How can a protein loop grip a site where oily and charged side chains lie side by side? On this target, an L-rhamnose mutarotase from Gammaproteobacteria, a largely helical surface mixes the two. A binder must cover the nonpolar groups without stranding the polar ones away from water or a hydrogen-bond partner.

Target sequence: MSQTQQYCLILTLRDDAELIRQYDEYHQAGNVWPEVIKNICESGILDMQIYRHGEILVLLITASELFSFENMALRDRNNPKVVEWEQLMNRFHAVDDMTTTHKKWNVAKNVFDLKQHLISKG

Starting nanobody (VHH): QVQLVEYGGGSVQAGGYLRLSCVASGSIFTPYYMGWYRQAPGKERELVASILSGGSTKYADSVKGRFTISRDNAKNTVYLQMNSLKPEDTAVYYCAAEYLSYLGFLYWGQGTQVTVSS

A model of the two together, with the target as the first chain:
Amino acid sequence: MSQTQQYCLILTLRDDAELIRQYDEYHQAGNVWPEVIKNICESGILDMQIYRHGEILVLLITASELFSFENMALRDRNNPKVVEWEQLMNRFHAVDDMTTTHKKWNVAKNVFDLKQHLISKG
Amino acid sequence: QVQLVEYGGGSVQAGGYLRLSCVASGSIFTPYYMGWYRQAPGKERELVASILSGGSTKYADSVKGRFTISRDNAKNTVYLQMNSLKPEDTAVYYCAAEYLSYLGFLYWGQGTQVTVSS
Repeated sequence: MSQTQQYCLILTLRDDAELIRQYDEYHQAGNVWPEVIKNICESGILDMQIYRHGEILVLLITASELFSFENMALRDRNNPKVVEWEQLMNRFHAVDDMTTTHKKWNVAKNVFDLKQHLISKG
Repeated sequence: QVQLVEYGGGSVQAGGYLRLSCVASGSIFTPYYMGWYRQAPGKERELVASILSGGSTKYADSVKGRFTISRDNAKNTVYLQMNSLKPEDTAVYYCAAEYLSYLGFLYWGQGTQVTVSS
């Protein structure tokens, strides 16, 4: 059985109700560009969900052992449709977060895992 | 293969100045994000200044008014003008860049030493 890795990433949208509504609309089923979806899958991502609360996004990824952030970034920057999609998406992202982080999506630290506290001592 | 090469590090007396530059190569696209980070011995790496391809800038509070970041998109080069240097600015300075991509990935240079003596 292949090992999988899980990631949780956080991003802040601009605090603008109309931009937030447009962000949600772009991510409705059928609205994300097929080339972007194909590239996500080909990068080794097995599942991806984005949750939003106000202007805060939480992105959950389940990835195969073949996935790496660097490899996906290489694929993305060589894919004109992905670059075009990201140019569009940048309209929605809060610029101010660049000073506290070096990019819009930031990997969150896992600080609690219930399973590790339920393992009986052998 | 993306490469970032820093130039301009060295030793200077307090109150002096240095100008760092960093050239990004290995892609036909200009980086969306370029930044300067620094790490002093025993400390975590911290952001010093950043600049987006559209010109928007951000600075750490400790360098505001003394350091200026700029970029030349045609040359894929970012600069850091460092004025009124203090011994506390002594660190290895790293260039970083990020291209447009779905999740992002930050590329790093090898670093250049800046030493400010009293």

All structures and binding effects here are computed predictions, not experimental measurements. Numbering is sequential along each chain, not by an antibody scheme. Each mutant is built from and compared with the template, the best design so far.

## Mutant 1

The binder's S27, in CDR1, grazes target R77, while L106 in CDR3 rests against target H102. What do S27Y and L106Y do together?

Prediction: The pair is predicted to be severely damaging, and the template stays. No reliable bound structure emerges. One ring may be too bulky for its position, but this mutant cannot say which.

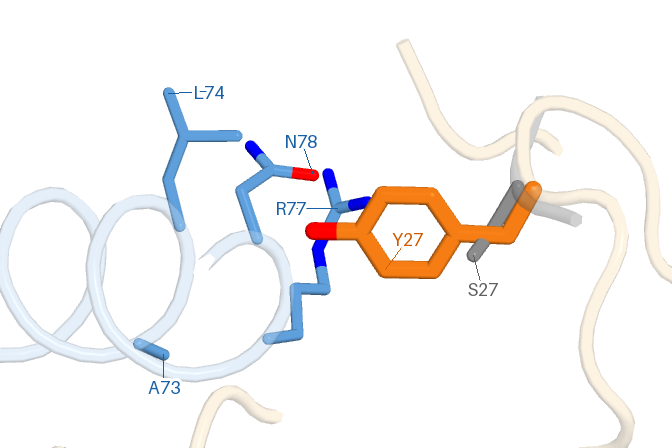
S27Y overlaid on the template's pose near target R77 and N78, with the old side chain gray, the new one orange and target residues blue. Only one of the repeated predictions is pictured each time, with dashes for its possible hydrogen bonds; the text goes by what most predictions agree on, which may be fewer bonds.

## Mutant 2

In CDR3, E98 brushes target H102. Y102 nestles among target V36, I40, M48, M72 and W85, its backbone hydrogen-bonded to D76. How do E98Y and Y102D fare?

Prediction: Predicted affinity falls steeply, and neither is kept. The complex cannot be modelled with confidence. Burying a charged aspartate among nonpolar side chains is a likely cost, though E98Y may contribute.

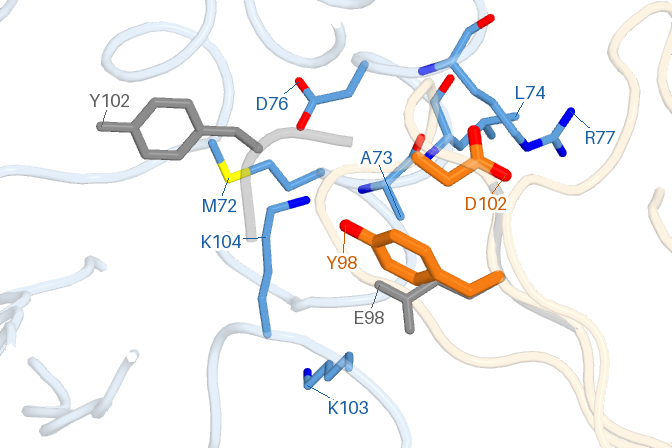
Y102D and E98Y overlaid on the template's pose, with target M72, D76 and K104.

## Mutant 3

Y59 in CDR2 has no lasting target contact, whereas L100 in CDR3 lies against target V83, E86 and Q87. What follows from Y59L with L100W?

Prediction: Predicted binding is much weaker, so both are dropped. The binder has no dependable placement. Tryptophan may crowd the target helix, or losing Y59 may disturb the nanobody itself.

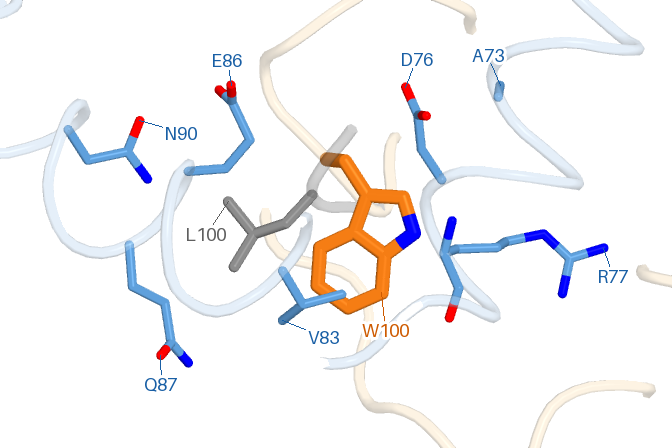
L100W overlaid on the template's pose, with target V83, E86 and Q87.

## Mutant 4

The binder's F29 leans on target R77, Y102 fills the pocket around target V36 and I40, and L103 meets target I61, F67, F69 and M72. What about F29L, Y102F and L103I?

Prediction: The set is predicted to be highly damaging and is discarded. Each substitution is chemically modest, and without a trustworthy structure, contacts cannot identify the cause.

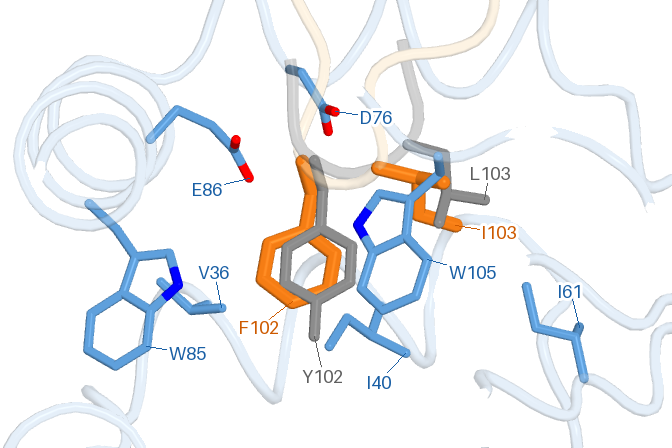
Y102F and L103I with target V36, I40, I61 and W85.

## Mutant 5

In CDR3, F105 covers target F69, E70 and A73, and Y107 hydrogen-bonds to target R77. What happens when F105H and Y107R join Y59L, at a position without steady contact?

Prediction: A large fall in predicted affinity leaves the template unchanged. No convincing complex forms in the model. Histidine may be too polar for its patch, and arginine may repel target R77.

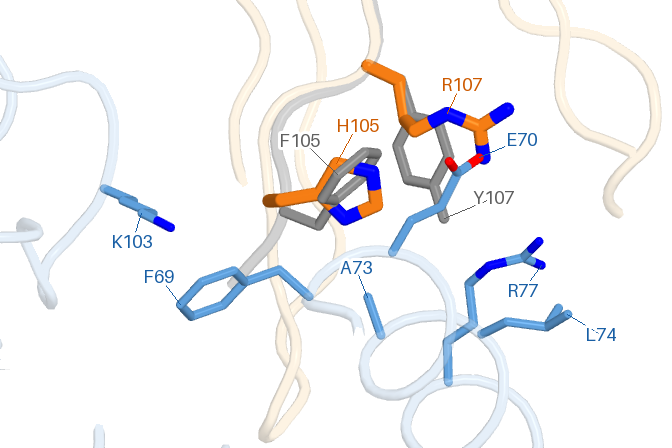
F105H and Y107R overlaid on the template's pose, with target F69, E70, A73 and R77.

## Mutant 6

Return to the binder's S27, just reaching target R77, and L106, against target H102. How does S27Y do alongside L106I?

Prediction: The pair is predicted to be tolerated, with binding about unchanged, and is not carried forward. Y27 lies against target R77 and hydrogen-bonds to its backbone and to N78, while I106 meets target K103. New contacts evidently need not bring a net gain. Since mutant 1 shares S27Y, its loss probably comes from L106Y.

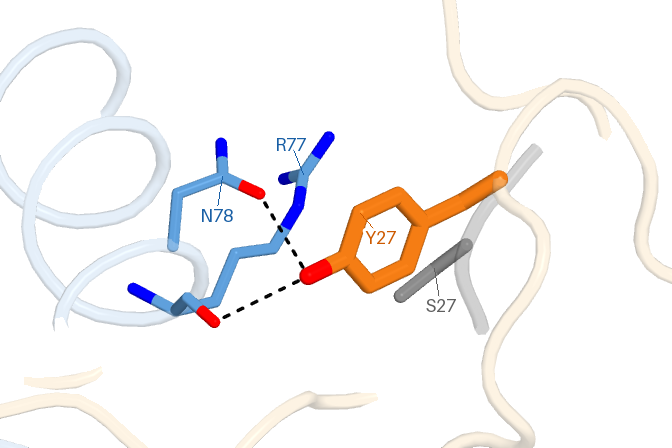
S27Y with target R77 and N78.

## Mutant 7

K58 in CDR2 skims target D96. The binder's L103 sits in the nonpolar cluster around target F67, and L106 touches target H102. Where do K58L, L103I and L106K lead?

Prediction: Predicted binding is far weaker, and none is retained. The bound arrangement is uncertain. L103I also appears in mutant 4, suggesting that branching next to the backbone fits poorly here, though neither mutant isolates it.

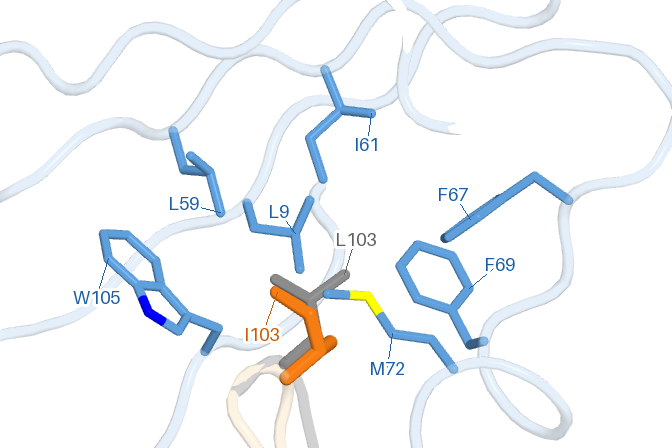
L103I with target I61, F67, F69 and M72.

## Mutant 8

Y33 in CDR1 contacts target M98 and H102, and the binder's Y102 occupies the pocket lined by target M48 and M72. What is the effect of Y33Q with Y102L?

Prediction: Predicted affinity falls sharply, so the template stands. No credible binding geometry appears. Removing both aromatic rings plausibly sacrifices packing, but their shares cannot be separated.

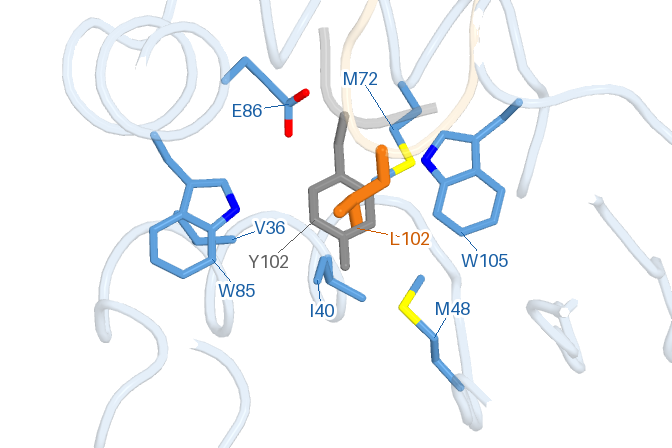
Y102L overlaid on the template's pose, with target V36, I40, M48 and M72.

## Mutant 9

The binder's S27 lightly touches target R77, L100 lies along the helix bearing target V83, and L103 adjoins target F67 and F69. How does the site receive S27M, L100V and L103F?

Prediction: These are predicted to be strongly damaging and are set aside. With no reliable complex, we can only infer that valine may fall short of the helix or that phenylalanine may overfill its space.

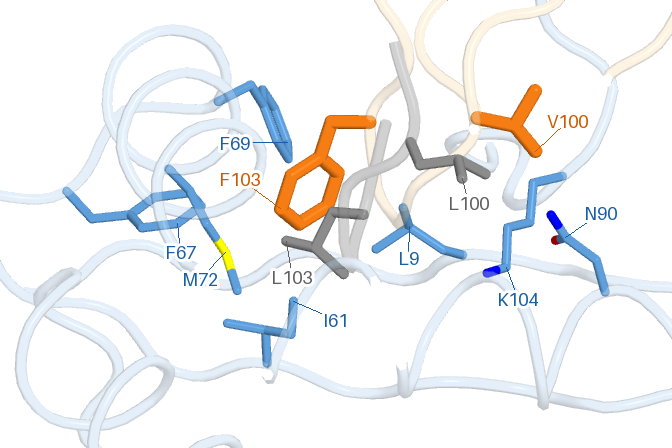
L103F and L100V with target I61, F67, F69, M72 and N90.

## Mutant 10

The binder's K58 makes glancing contact with target D96, and S101 in CDR3 sits against target A73 and D76. What do you expect from K58S and S101Y?

Prediction: Much weaker predicted binding rules out the pair. The model finds no settled placement. Serine lies close against a helix, where tyrosine probably lacks room, although K58S may also matter.

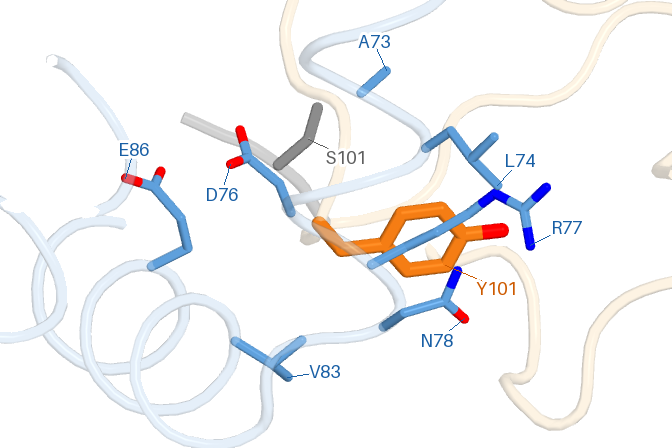
S101Y overlaid on the template's pose, with target A73, D76 and R77.

## Mutant 11

Y32 in CDR1 rests on target N90, and L52 in CDR2 on target M98. What comes of Y32L and L52V?

Prediction: Predicted affinity falls a long way, and the template is retained. There is no dependable structure to inspect. Both side chains shrink, which may remove peripheral packing or support for the loops.

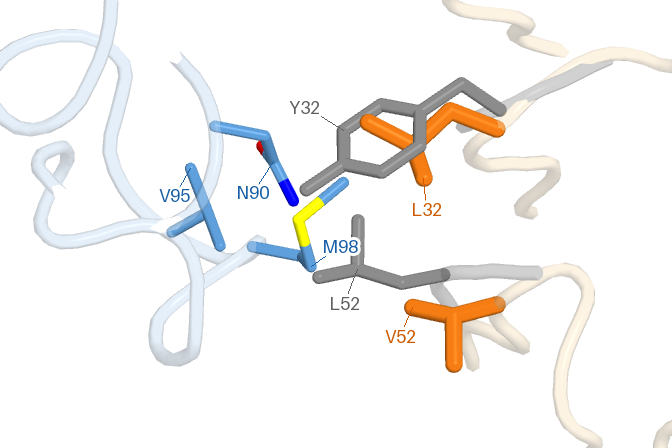
Y32L and L52V with target N90, V95 and M98.

## Mutant 12

G26 in CDR1 scarcely reaches target R77, while the binder's Y102 contacts target V36, I40, M48, M72 and W85. How do G26L and Y102F compare with the template?

Prediction: Predicted binding is stronger, and this mutant becomes the template. L26 lies against target R77 and hydrogen-bonds to it through its own backbone, while the binder's S27 gains a bond to the R77 backbone. F102 keeps the pocket contacts except W85, and its backbone bonds to target W105 as well as D76. The binder's S101 loses contact with target A73.

A ring without a hydroxyl may suit the oily pocket better, but the gain could also come from CDR1. The loss in mutant 4 now points toward F29L or L103I.

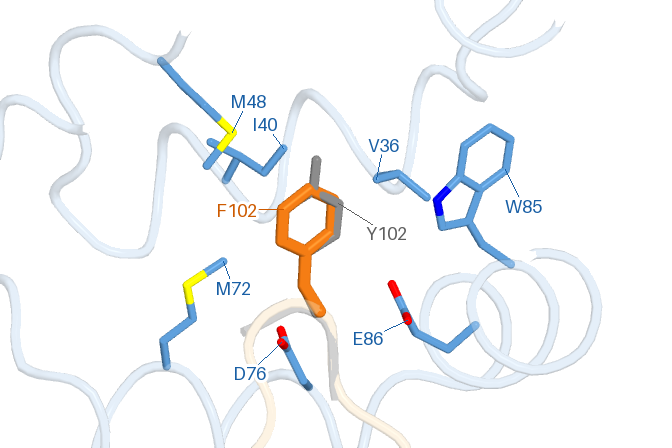
Y102F with target V36, I40, M48, M72 and D76.

## Mutant 13

In CDR3, Y99 leans on target R77, L106 now only grazes target H102, and Y107 hydrogen-bonds to R77. What results from Y99W, L106V and Y107F?

Prediction: The combination is predicted to be advantageous, and all three enter the template. W99 stays against target R77, V106 brushes target T101, and F107 trades the hydrogen bond for packing against target E70, A73 and L74. The binder's L26 and S27 lose their R77 interactions, but framework Q3 now hydrogen-bonds to that arginine. The binder's I28 meets target N78, and S101 regains target A73.

Losing the hydroxyl may let F107 settle onto the helix, and tryptophan offers arginine a broader aromatic face. No single substitution can take the credit.

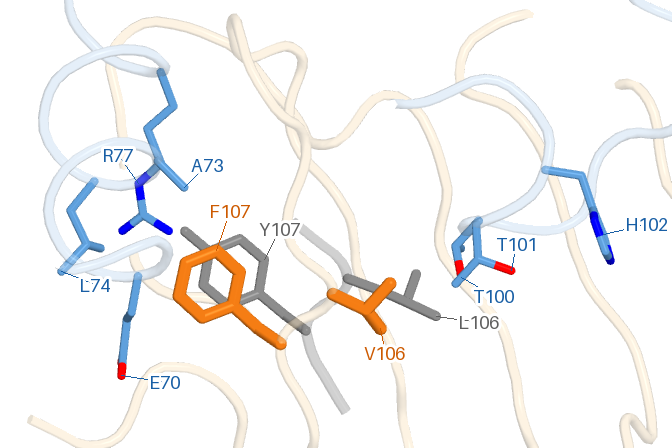
Y107F and L106V with target E70, A73, L74 and T101.

## Mutant 14

The binder's L100 touches target V83 and Q87, F102 fills the pocket, and F107 covers target E70, A73 and L74. What if we make L100I, F102L and F107Y?

Prediction: Predicted affinity falls greatly, and the template holds. I100 adds target E86. L102 gains packing against target D76 and V82 but loses M48. Y107 recovers its bond to target R77 while leaving A73 and L74. Elsewhere, the binder's F29 meets R77, Q3 loses its bond there, and L103 loses target F67. Poorer nonpolar packing is a plausible cause.

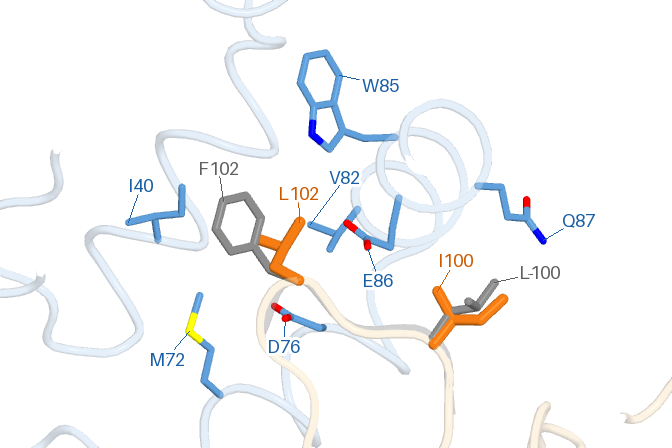
F102L and L100I with target I40, M72, V82 and Q87.

## Mutant 15

The binder's Y32 now lacks steady target contact, as does I51 in CDR2, while W99 lies against target R77. Which way do Y32E, I51L and W99H move things?

Prediction: Predicted binding becomes much weaker, and none is adopted. E32 grazes target N90, L51 makes no lasting contact, and H99 still touches R77. The binder's Q3, I28 and F29 lose interactions with target R77, N78 and P80, respectively. The smaller ring may support this edge less well, though the other substitutions could also shift it.

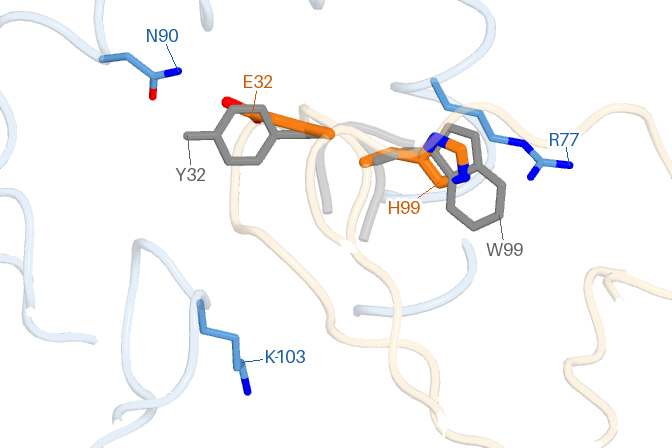
W99H and Y32E with target R77, N90 and K103.

## Mutant 16

T57 in CDR2 has no persistent target contact, and E98 in CDR3 just reaches target K104. What do T57D and E98A bring?

Prediction: The pair is predicted to be very damaging, and the template remains. No reliable complex emerges, and the sparse original contacts do not explain why. Altered charge distribution or loop shape is possible.

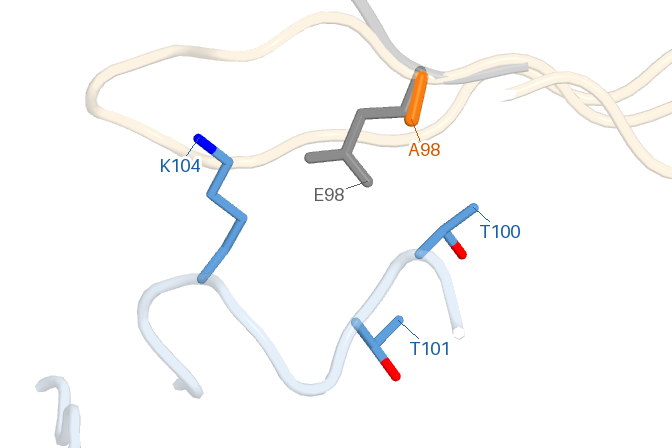
E98A overlaid on the template's pose, with target T100, T101 and K104.

## What the predictions favor

The best design is mutant 13, carrying G26L, Y99W, Y102F, L106V and Y107F. Its predicted binding is far stronger than that of the starting nanobody, and its interface is modelled with confidence.

Final sequence: QVQLVEYGGGSVQAGGYLRLSCVASLSIFTPYYMGWYRQAPGKERELVASILSGGSTKYADSVKGRFTISRDNAKNTVYLQMNSLKPEDTAVYYCAAEWLSFLGFVFWGQGTQVTVSS

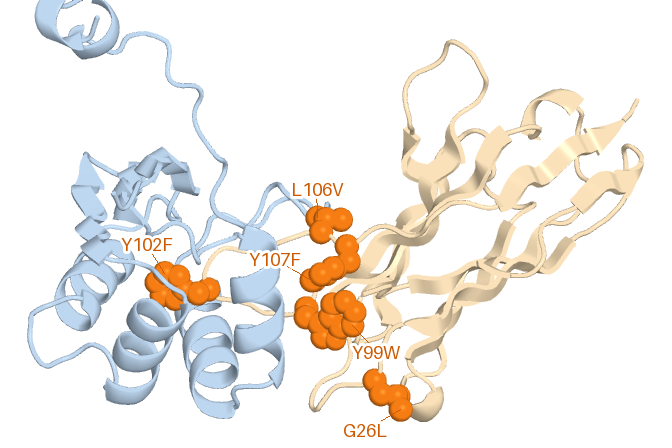
The whole final complex, with the target pale blue, the binder pale orange and side chains that differ from the start as orange spheres.

The predictions favor a largely hydrophobic CDR3 with closely matched shapes. On the binder, that means phenylalanine at 102 for the pocket of target V36, I40, M48 and M72, leucine at 103 for the cluster around target F67, and leucine at 100 against target V83 and Q87. A small serine at 101 and phenylalanines at 105 and 107 cover the helix around target A73. At the polar edge, target R77 takes a broad aromatic ring from W99 and a hydrogen bond from Q3, while the binder's I28 and F29 cover target N78 and P80.

The predictions disfavor designs with charge or leucine at binder position 102, bulk at 101, reshaped leucines at 100 or 103, polar replacements at 105 or 107, tyrosine at 106, or loss of E98. Most of these warnings rest on combined substitutions, so they mark risks rather than individually established effects.